# Mutating a nanobody against a four-helix bundle protein

The target was a four-helix bundle protein from a Kofleriaceae bacterium: MFHAQTIAHEFVAAVRPVIAAVKPQDGNLADQLKRASTSASLNLAEGNRRAGRDRVARFRIASGECGEAVDALRLAVGFGYVADGAIADALGLGDRLGAMLWRLTHPRP

The starting binder was a 115-residue nanobody (VHH): EVQLVESGGGLVQAGESLRLSCAASGSTSRIFIMGWYRQPPGKQREGVAAISRTGLTEYAESVKGRFAISKANAKNTVYLQMNSLRPEDTAVYYCKVENPWDDYWGQGTQVTVSS

Modelled complex:
């Protein structure tokens, strides 16, 4: 998918300030958000280096990690650690990345 | 909210160069990716090059080593340097800018490469 790796890097960059805001309030959630967002980007990069079913398997892992990161962002608001506005950019980028990963795992005929 | 002005297209011979530019104006503070897409005659629009706010670049495999994307941050302007042009590069080239929730497209500029 064209420029998916660039979107993944911008997603991680948008997630970073949320991690910083959450960490003093809930270290476990901050760690989960960091692990999931990082893993989404790294598995996308790894999938790009592979072929066949292993390629798709890596993209599926990246897709799951992207979803987990988005869920963790929403939980940060739900627990009151950050306001809705604090996650808006990260949610937009996460939605874009998720859509790209969906297409990479569901190729068109 | 974002307006795009493209320039630099035209007719050239194979092996020659062109430089496209695209200036963004309006609500530009949230733009995180600027890039170029192209639509060859009778084909689907395809990605060509993209550059992020922090300077990361990606290229379509067919243009790597021949095309270079760059930007002037202060001007919100993206450039595509197209070297060693081939007839298969003939297409309408579109500027695209992205913010987290919205995409904006330019009007397109024709590039025609004759053999």
């Amino acid at each position: 998918m064209f420029h998916a790796q660039t979107i993944a890097h911008e997603f991680v960059a948008a997630v970073r300030p949320v991690i910083a805001a959450v960490k003093p309030q809930d270290g476990n959630l901050a760690d989960q958000l960091k692990r999931a967002s990082t893993s989404a980007s790294l598995n996308l990069a790894e999938g790009n280096r592979r072929a066949g079913r292993d390629r798709v398997a890596r993209f599926r892992i990246a897709s799951g990690e992207c979803g987990e990161a988005v869920d963790a962002l929403r939980l940060a608001v739900g627990f009151g650690y950050v306001a809705d506005g604090a996650i808006a950019d990260a949610l937009g980028l996460g939605d874009r990345l998720g859509a790209m990963l969906w297409r990479l795992t569901h190729p068109r005929p | 909210e974002v307006q795009l002005v493209e320039s630099g297209g035209g007719l050239v011979q194979a092996g020659e160069s062109l430089r496209l530019s695209c200036a963004a104006s309006g609500s530009t503070s949230r733009i995180f990716i600027m890039g170029w897409y192209r639509q060859p005659p009778g084909k689907q629009r395809e990605g060509v090059a993209a550059i992020s706010r922090t300077g990361l670049t990606e290229y379509a495999e067919s243009v790597k080593g021949r095309f270079a994307i760059s930007k002037a941050n202060a001007k919100n302007t993206v450039y595509l340097q197209m070297n060693s042009l081939r007839p298969e590069d003939t297409a309408v080239y579109y500027c695209k800018v992205e913010n987290p929730w919205d995409d904006y497209w330019g009007q397109g500029t024709q590039v025609t490469v004759s053999s």

The site comprised the target's N-terminal F2 and H3, the helix following them (including Q5, T6, H9 and E10), and a helical stretch from A88 to R96. Nanobody residues are numbered sequentially, without an antibody scheme. Each variant added mutations to the working design, the best nanobody so far. All structures and binding changes were computed, and none was measured in the lab.

## 1. R53K + E98M

R53 in CDR2 grazed target E10. E98 in CDR3 hydrogen-bonded to target H3 and formed a salt bridge with target R96.

This variant was predicted to bind better and became the working design. K53 still only brushed E10, while M98 lay against R96. Nanobody F32 also reached R96, and nanobody Y37 and T54 gained hydrogen bonds to target H3 and E10, respectively. These may have offset the lost salt bridge.

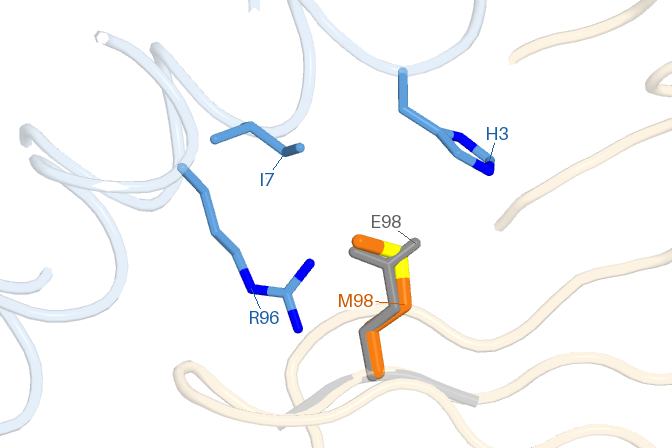
E98M near target H3, I7 and R96, with the old side chain gray, the new one orange and target residues blue. Dashes in these pictures mark polar contacts in a single prediction; the text follows the consensus of the predictions, so the two can differ.

## 2. R30Q + I33T

In CDR1, R30 formed a salt bridge with target D89, and I33 rested against target H3 and T6.

The predictions pointed to a large loss in affinity. Q30 hydrogen-bonded to D89 but lacked the charge, and the smaller, polar T33 hardly reached H3 and T6. Weaker charge pairing, looser packing or both could be responsible.

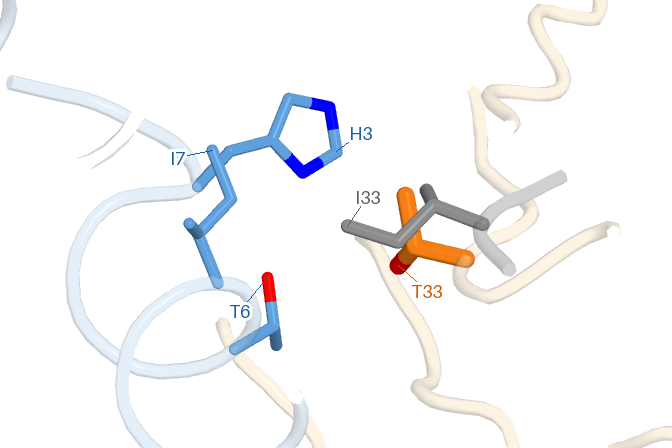
I33T with target H3, I7 and T6.

## 3. E58Y + D102Y

E58 in CDR2 touched target F2 and hydrogen-bonded to target T6 and the H3 backbone. D102 in CDR3 made a backbone hydrogen bond to target R96.

Modelled binding was far weaker than the working design's, and the nanobody could not be placed reliably. A bulky ring may fit poorly where E58 met the target's N-terminus, though D102Y also removed a negative charge near R96.

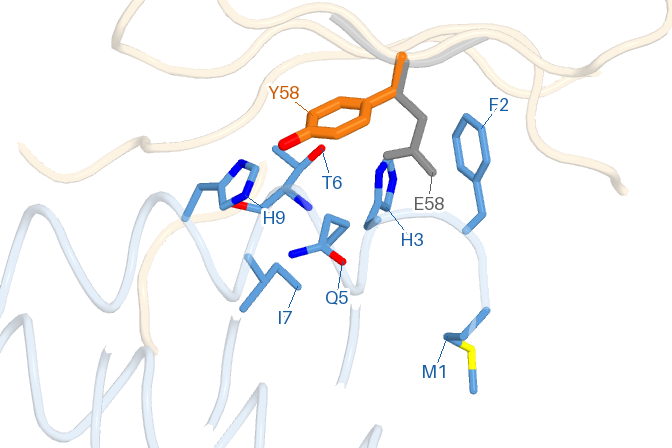
E58Y laid onto the earlier pose, near target F2, H3 and T6.

## 4. F32S + D103T

F32 in CDR1 lay against target I7, E10, L93 and R96. D103 in CDR3 formed a salt bridge with that arginine.

Together, these mutations strongly disfavored predicted binding, leaving no dependable binding geometry. Serine is probably too small to span the two helices as phenylalanine had, and threonine cannot replace aspartate's charge.

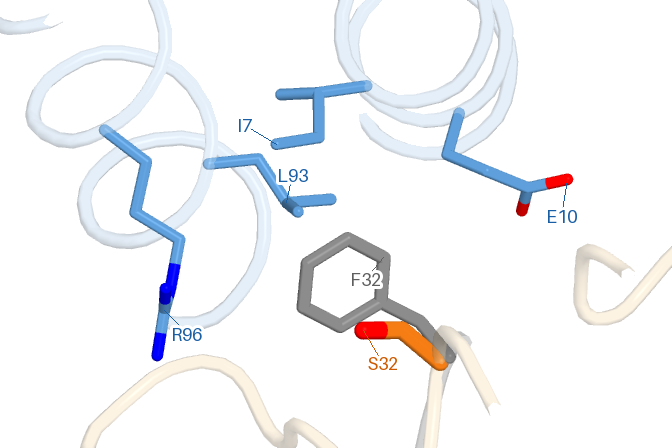
F32S laid onto the earlier pose, with target I7, E10, L93 and R96.

## 5. R30E + S52D + Y59R

R30 paired with target D89. In CDR2, S52 hydrogen-bonded to target E10, and Y59 skimmed target F2.

Computed affinity declined steeply, and the docking became uncertain. In the earlier arrangement, E30 would face D89 and D52 would face E10, so repulsion between acidic side chains is a plausible cause.

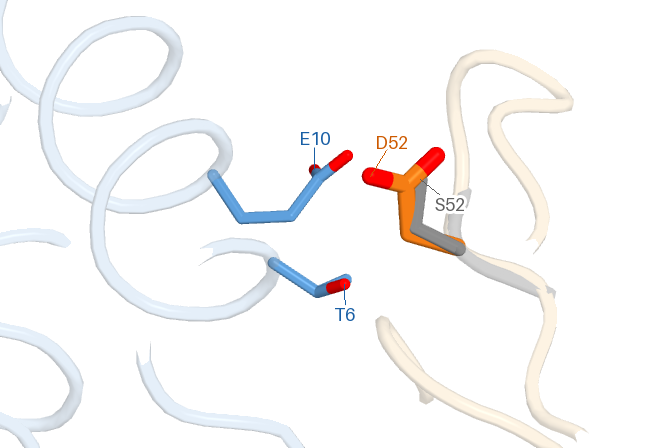
S52D laid onto the earlier pose, beside target T6 and E10.

## 6. I33V + E58D

I33 contacted target H3 and T6, while E58 touched target F2 and hydrogen-bonded to T6 and the H3 backbone.

The variant showed reduced binding in the model. V33 lost H3 and scarcely reached T6; D58 kept the F2 and H3 contacts but lost the bond to T6. Each mutation preserved the chemistry while removing one carbon, which suggests that reach mattered here.

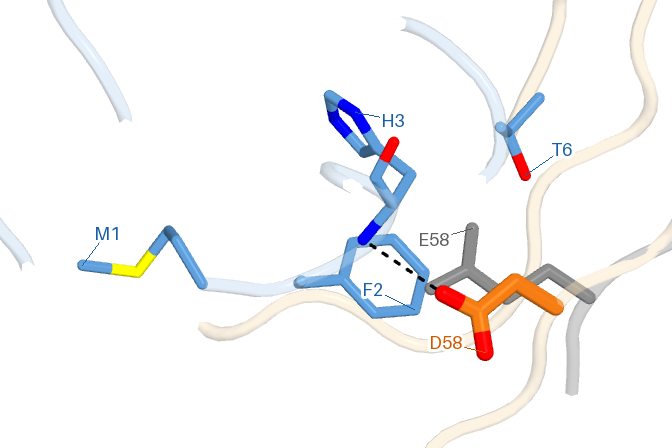
E58D with target M1, F2, H3 and T6.

## 7. M98E + N99M

In CDR3, M98 leaned on target R96, and N99 hydrogen-bonded to it through the backbone. M98E restored the starting residue.

This pair was predicted to bind better and was carried forward. E98 regained its H3 hydrogen bond and R96 salt bridge, while M99 kept the backbone bond, which needs no particular side chain. Glutamate's polar contacts plausibly helped, but the earlier gain had come while removing it, so M99 may have contributed too.

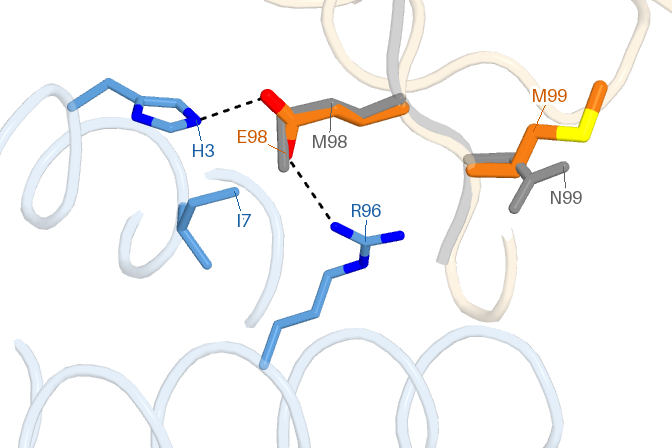
M98E + N99M with target H3, I7 and R96.

## 8. F32K + Y59V

F32 now rested on target L93, and Y59 lay at the edge of target F2.

There was probably no real difference in predicted affinity, so the working design stayed. K32 kept L93, reached target E10 and formed a salt bridge with target D89, while V59 made no lasting contact. Nanobody I33 lost target H3 and nanobody E58 lost a hydrogen bond to target T6, perhaps cancelling the gains.

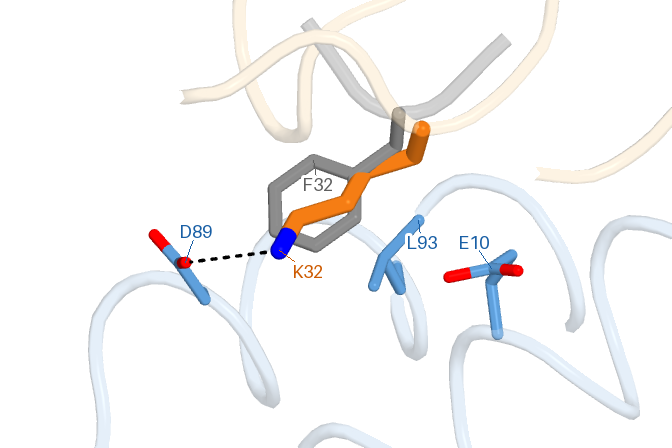
F32K with target E10, D89 and L93.

## 9. S52W + W101E

S52 hydrogen-bonded to target E10. W101 in CDR3 covered target L91, G92 and D95 and hydrogen-bonded to the backbone of target A88.

The variant was expected to bind far less strongly, and no trustworthy complex emerged. Tryptophan may have crowded the space beside E10, while glutamate would replace a broad ring with a negative charge near D95.

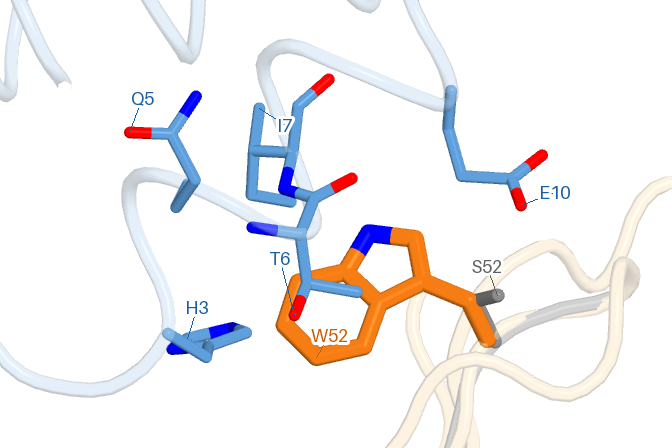
S52W laid onto the earlier pose, near target T6, I7 and E10.

## 10. F32R + L56H + T57I

F32 touched target L93. In CDR2, L56 lay against target H9, and T57 had no persistent contact.

These mutations favored predicted binding and entered the working design. R32 kept L93 and formed salt bridges with both target E10 and D89, linking the two helices. H56 retained H9, added target Q5 and hydrogen-bonded to target T6, which I57 just brushed. Arginine's broad charged tip and histidine's polar ring both seem suited to this surface, though neither was tested alone.

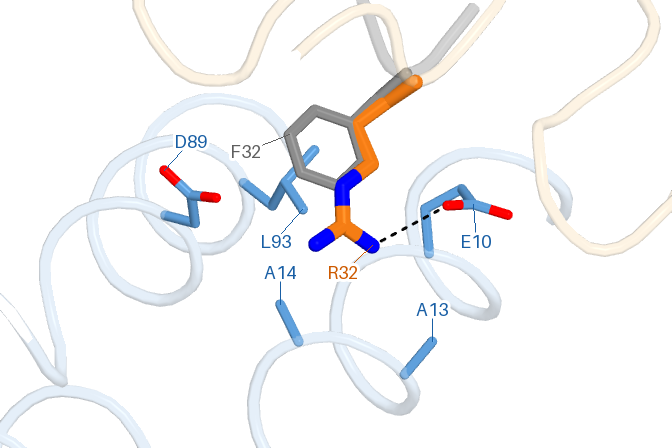
F32R with target E10, A13, A14, D89 and L93.

## 11. I57V + E98I

I57 lightly touched target T6. E98 hydrogen-bonded to target H3 and paired with target R96.

Predicted affinity declined from the working design. V57 lost steady contact, and I98 lay against target F2 and R96 without polar bonds. Nanobody I33 and A50 also lost H3. Methionine at 98 had appeared in an improved variant, so the cause may have been isoleucine's branched shape and the loosened packing as much as the missing charge.

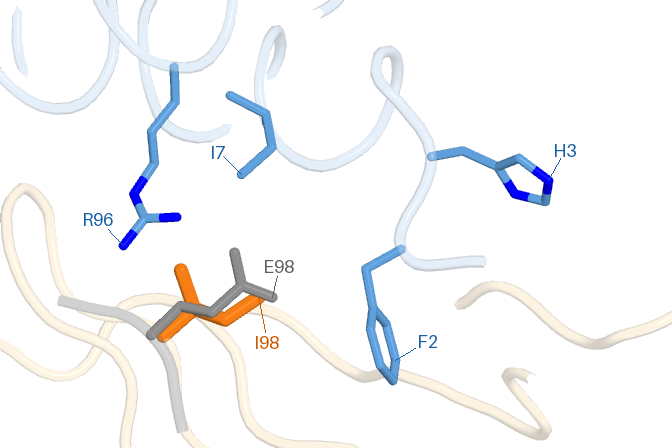
E98I with target F2, H3, I7 and R96.

## 12. R32K + E98S

R32 bridged target E10 and D89, while E98 engaged target H3 and R96.

Binding was much reduced in the model. K32 kept D89 and target L93 but lost E10, and the short S98 only grazed R96. Weakening both links between the target's two segments probably cost more than a new hydrogen bond from nanobody Y37 to H3 repaid.

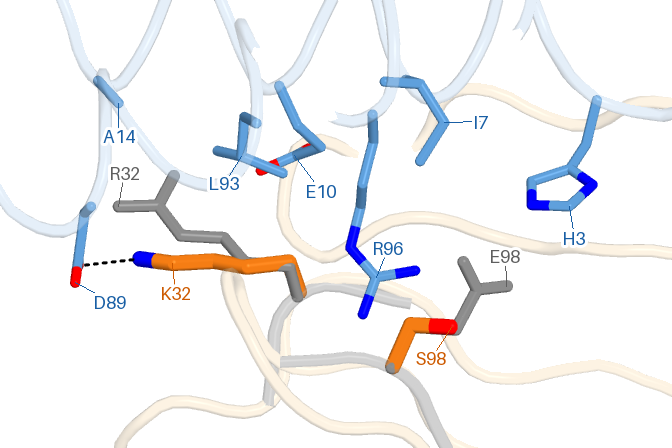
R32K + E98S among target H3, E10, D89, L93 and R96.

## 13. E98H + W101Y

E98 bonded to target H3 and R96. W101 spread over target L91, G92 and D95, with a hydrogen bond to the target's A88 backbone.

This variant was predicted to bind far worse. H98 kept H3 but lost the salt bridge, and Y101 touched only G92. Tyrosine apparently could not reproduce tryptophan's coverage or its hydrogen bond, although the two mutations' effects cannot be separated.

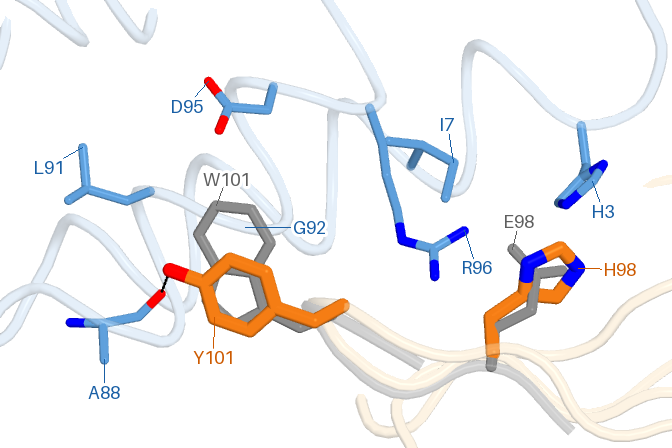
W101Y + E98H with target H3, A88, L91, G92, D95 and R96.

## 14. A50P + E58K + W101T

A50 in CDR2 sat against target F2 and H3. E58 hydrogen-bonded to target T6 and the Q5 and T6 backbone, and W101 covered target L91, G92 and D95.

The model indicated a large loss in affinity and gave no reliable placement. Proline could distort the strand, lysine cannot accept hydrogen bonds from backbone amides, and threonine offers little covering surface. Any of these might have sufficed.

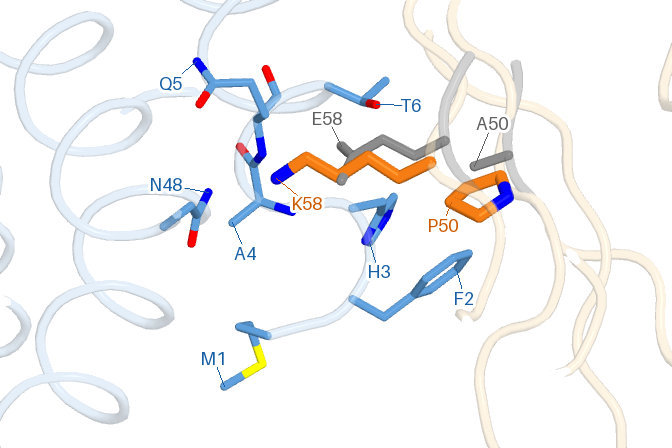
E58K + A50P laid onto the earlier pose, near target F2, H3, Q5 and T6.

## 15. R32S + T54K + P100L

R32 paired with target E10 and D89, and T54 in CDR2 hydrogen-bonded to E10. P100 in CDR3 nestled against target D89, G92 and L93, its backbone bonding to target R96.

Modelled binding was far weaker, with no settled orientation. Serine would remove the salt bridges, lysine might disrupt the close fit around E10, and leucine might relax a loop shape that proline had held.

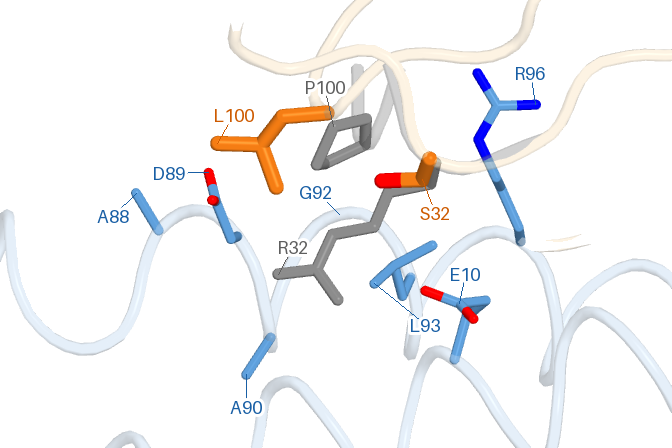
P100L + R32S laid onto the earlier pose, near target E10, D89, G92, L93 and R96.

## 16. S52K + H56F + E58D

All these residues lay in CDR2. S52 hydrogen-bonded to target E10, H56 to target T6, and E58 to T6 and the neighboring backbone.

The combination strongly disfavored predicted binding, and the complex was too uncertain to read contacts from. Lysine complements E10 in charge but may have been too long. Phenylalanine cannot make histidine's hydrogen bond, and aspartate had already fallen short of T6.

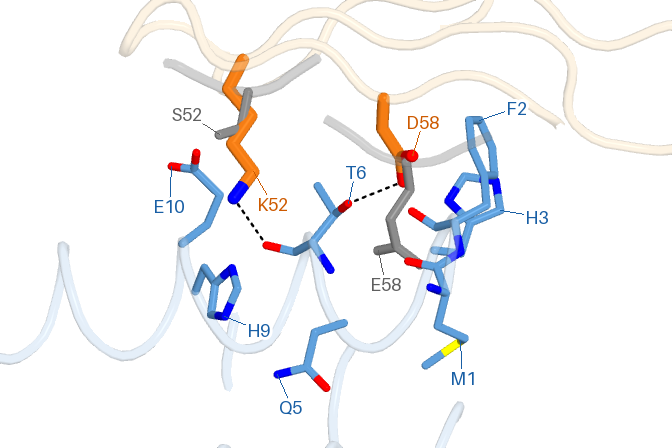
E58D + S52K near target H3, Q5, T6, H9 and E10.

## 17. S52D + E98D

S52 hydrogen-bonded to target E10, and E98 linked target H3 and R96.

Computed affinity fell sharply. D98 kept both the hydrogen bond and the salt bridge. D52 bonded to target H9 but put its negative charge beside E10, and nanobody T54 lost its hydrogen bonds to that glutamate. Repulsion at 52 therefore seems the likelier cause.

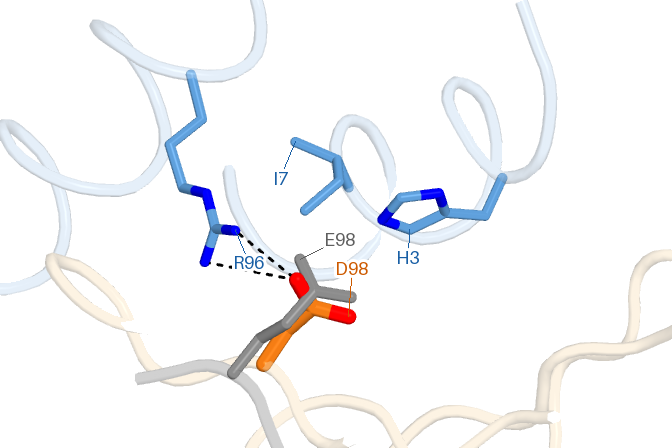
E98D with target H3, I7 and R96.

## 18. H56K + D103L

H56 lay along target Q5, T6 and H9, and D103 formed a salt bridge with target R96.

The variant showed greatly reduced binding in the model, which could not position it dependably. Leucine would abolish the salt bridge, as threonine would have earlier, and flexible lysine may have been a poor substitute for the ring.

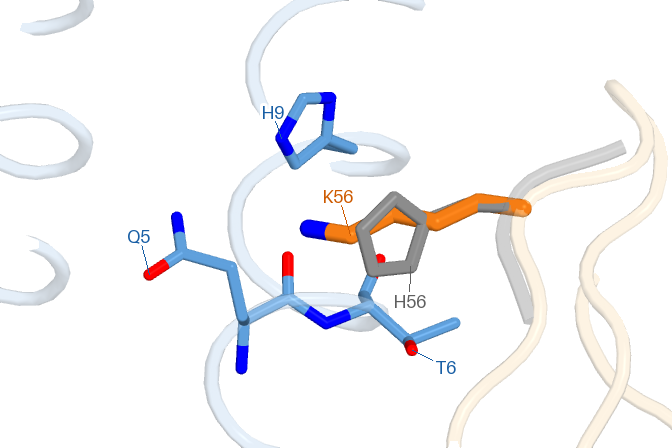
H56K laid onto the earlier pose, with target Q5, T6 and H9.

## The final design and what this target wants

The best design was variant 10, which carried F32R + R53K + L56H + T57I + N99M relative to the start. It was predicted to bind far better than the starting nanobody, with a confidently modelled interface.

Its sequence was: EVQLVESGGGLVQAGESLRLSCAASGSTSRIRIMGWYRQPPGKQREGVAAISKTGHIEYAESVKGRFAISKANAKNTVYLQMNSLRPEDTAVYYCKVEMPWDDYWGQGTQVTVSS

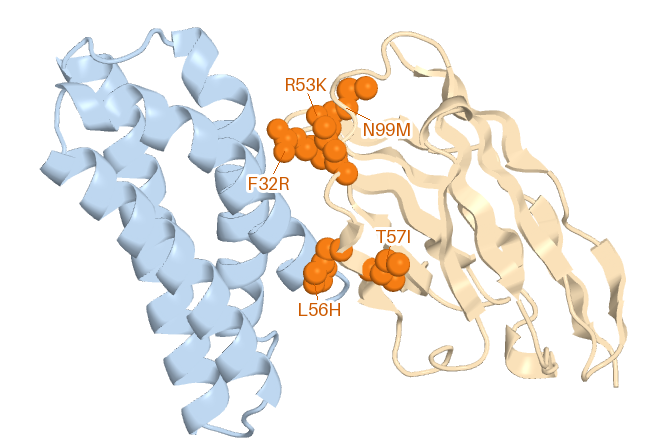
The final complex, with the target pale blue, the nanobody pale orange and side chains that differ from the start as orange spheres.

Because mutations always came in groups, each positional preference is an inference. The predictions favor complementary charges: nanobody R30 and R32 facing target D89, R32 also reaching target E10, and nanobody E98 and D103 facing target R96. Position 98 appears somewhat flexible, since methionine was also accommodated.

Along the target's N-terminal segment, they favor small, neutral hydrogen-bonding residues at nanobody 52 and 54 beside E10, histidine at 56, and glutamate's full reach at 58 toward T6. Close packing comes from nanobody I33, Y37 and A50 around target F2 and H3, and from nanobody P100 and W101 on the helix around target G92. The CDR3 backbone at 99, 100 and 102 also holds target R96.

The predictions argue against acids facing target E10 or D89, bulky side chains at nanobody 52, shortened ones at 33 or 58, serine at 32, and giving up tryptophan at 101 or the negative charge at 103.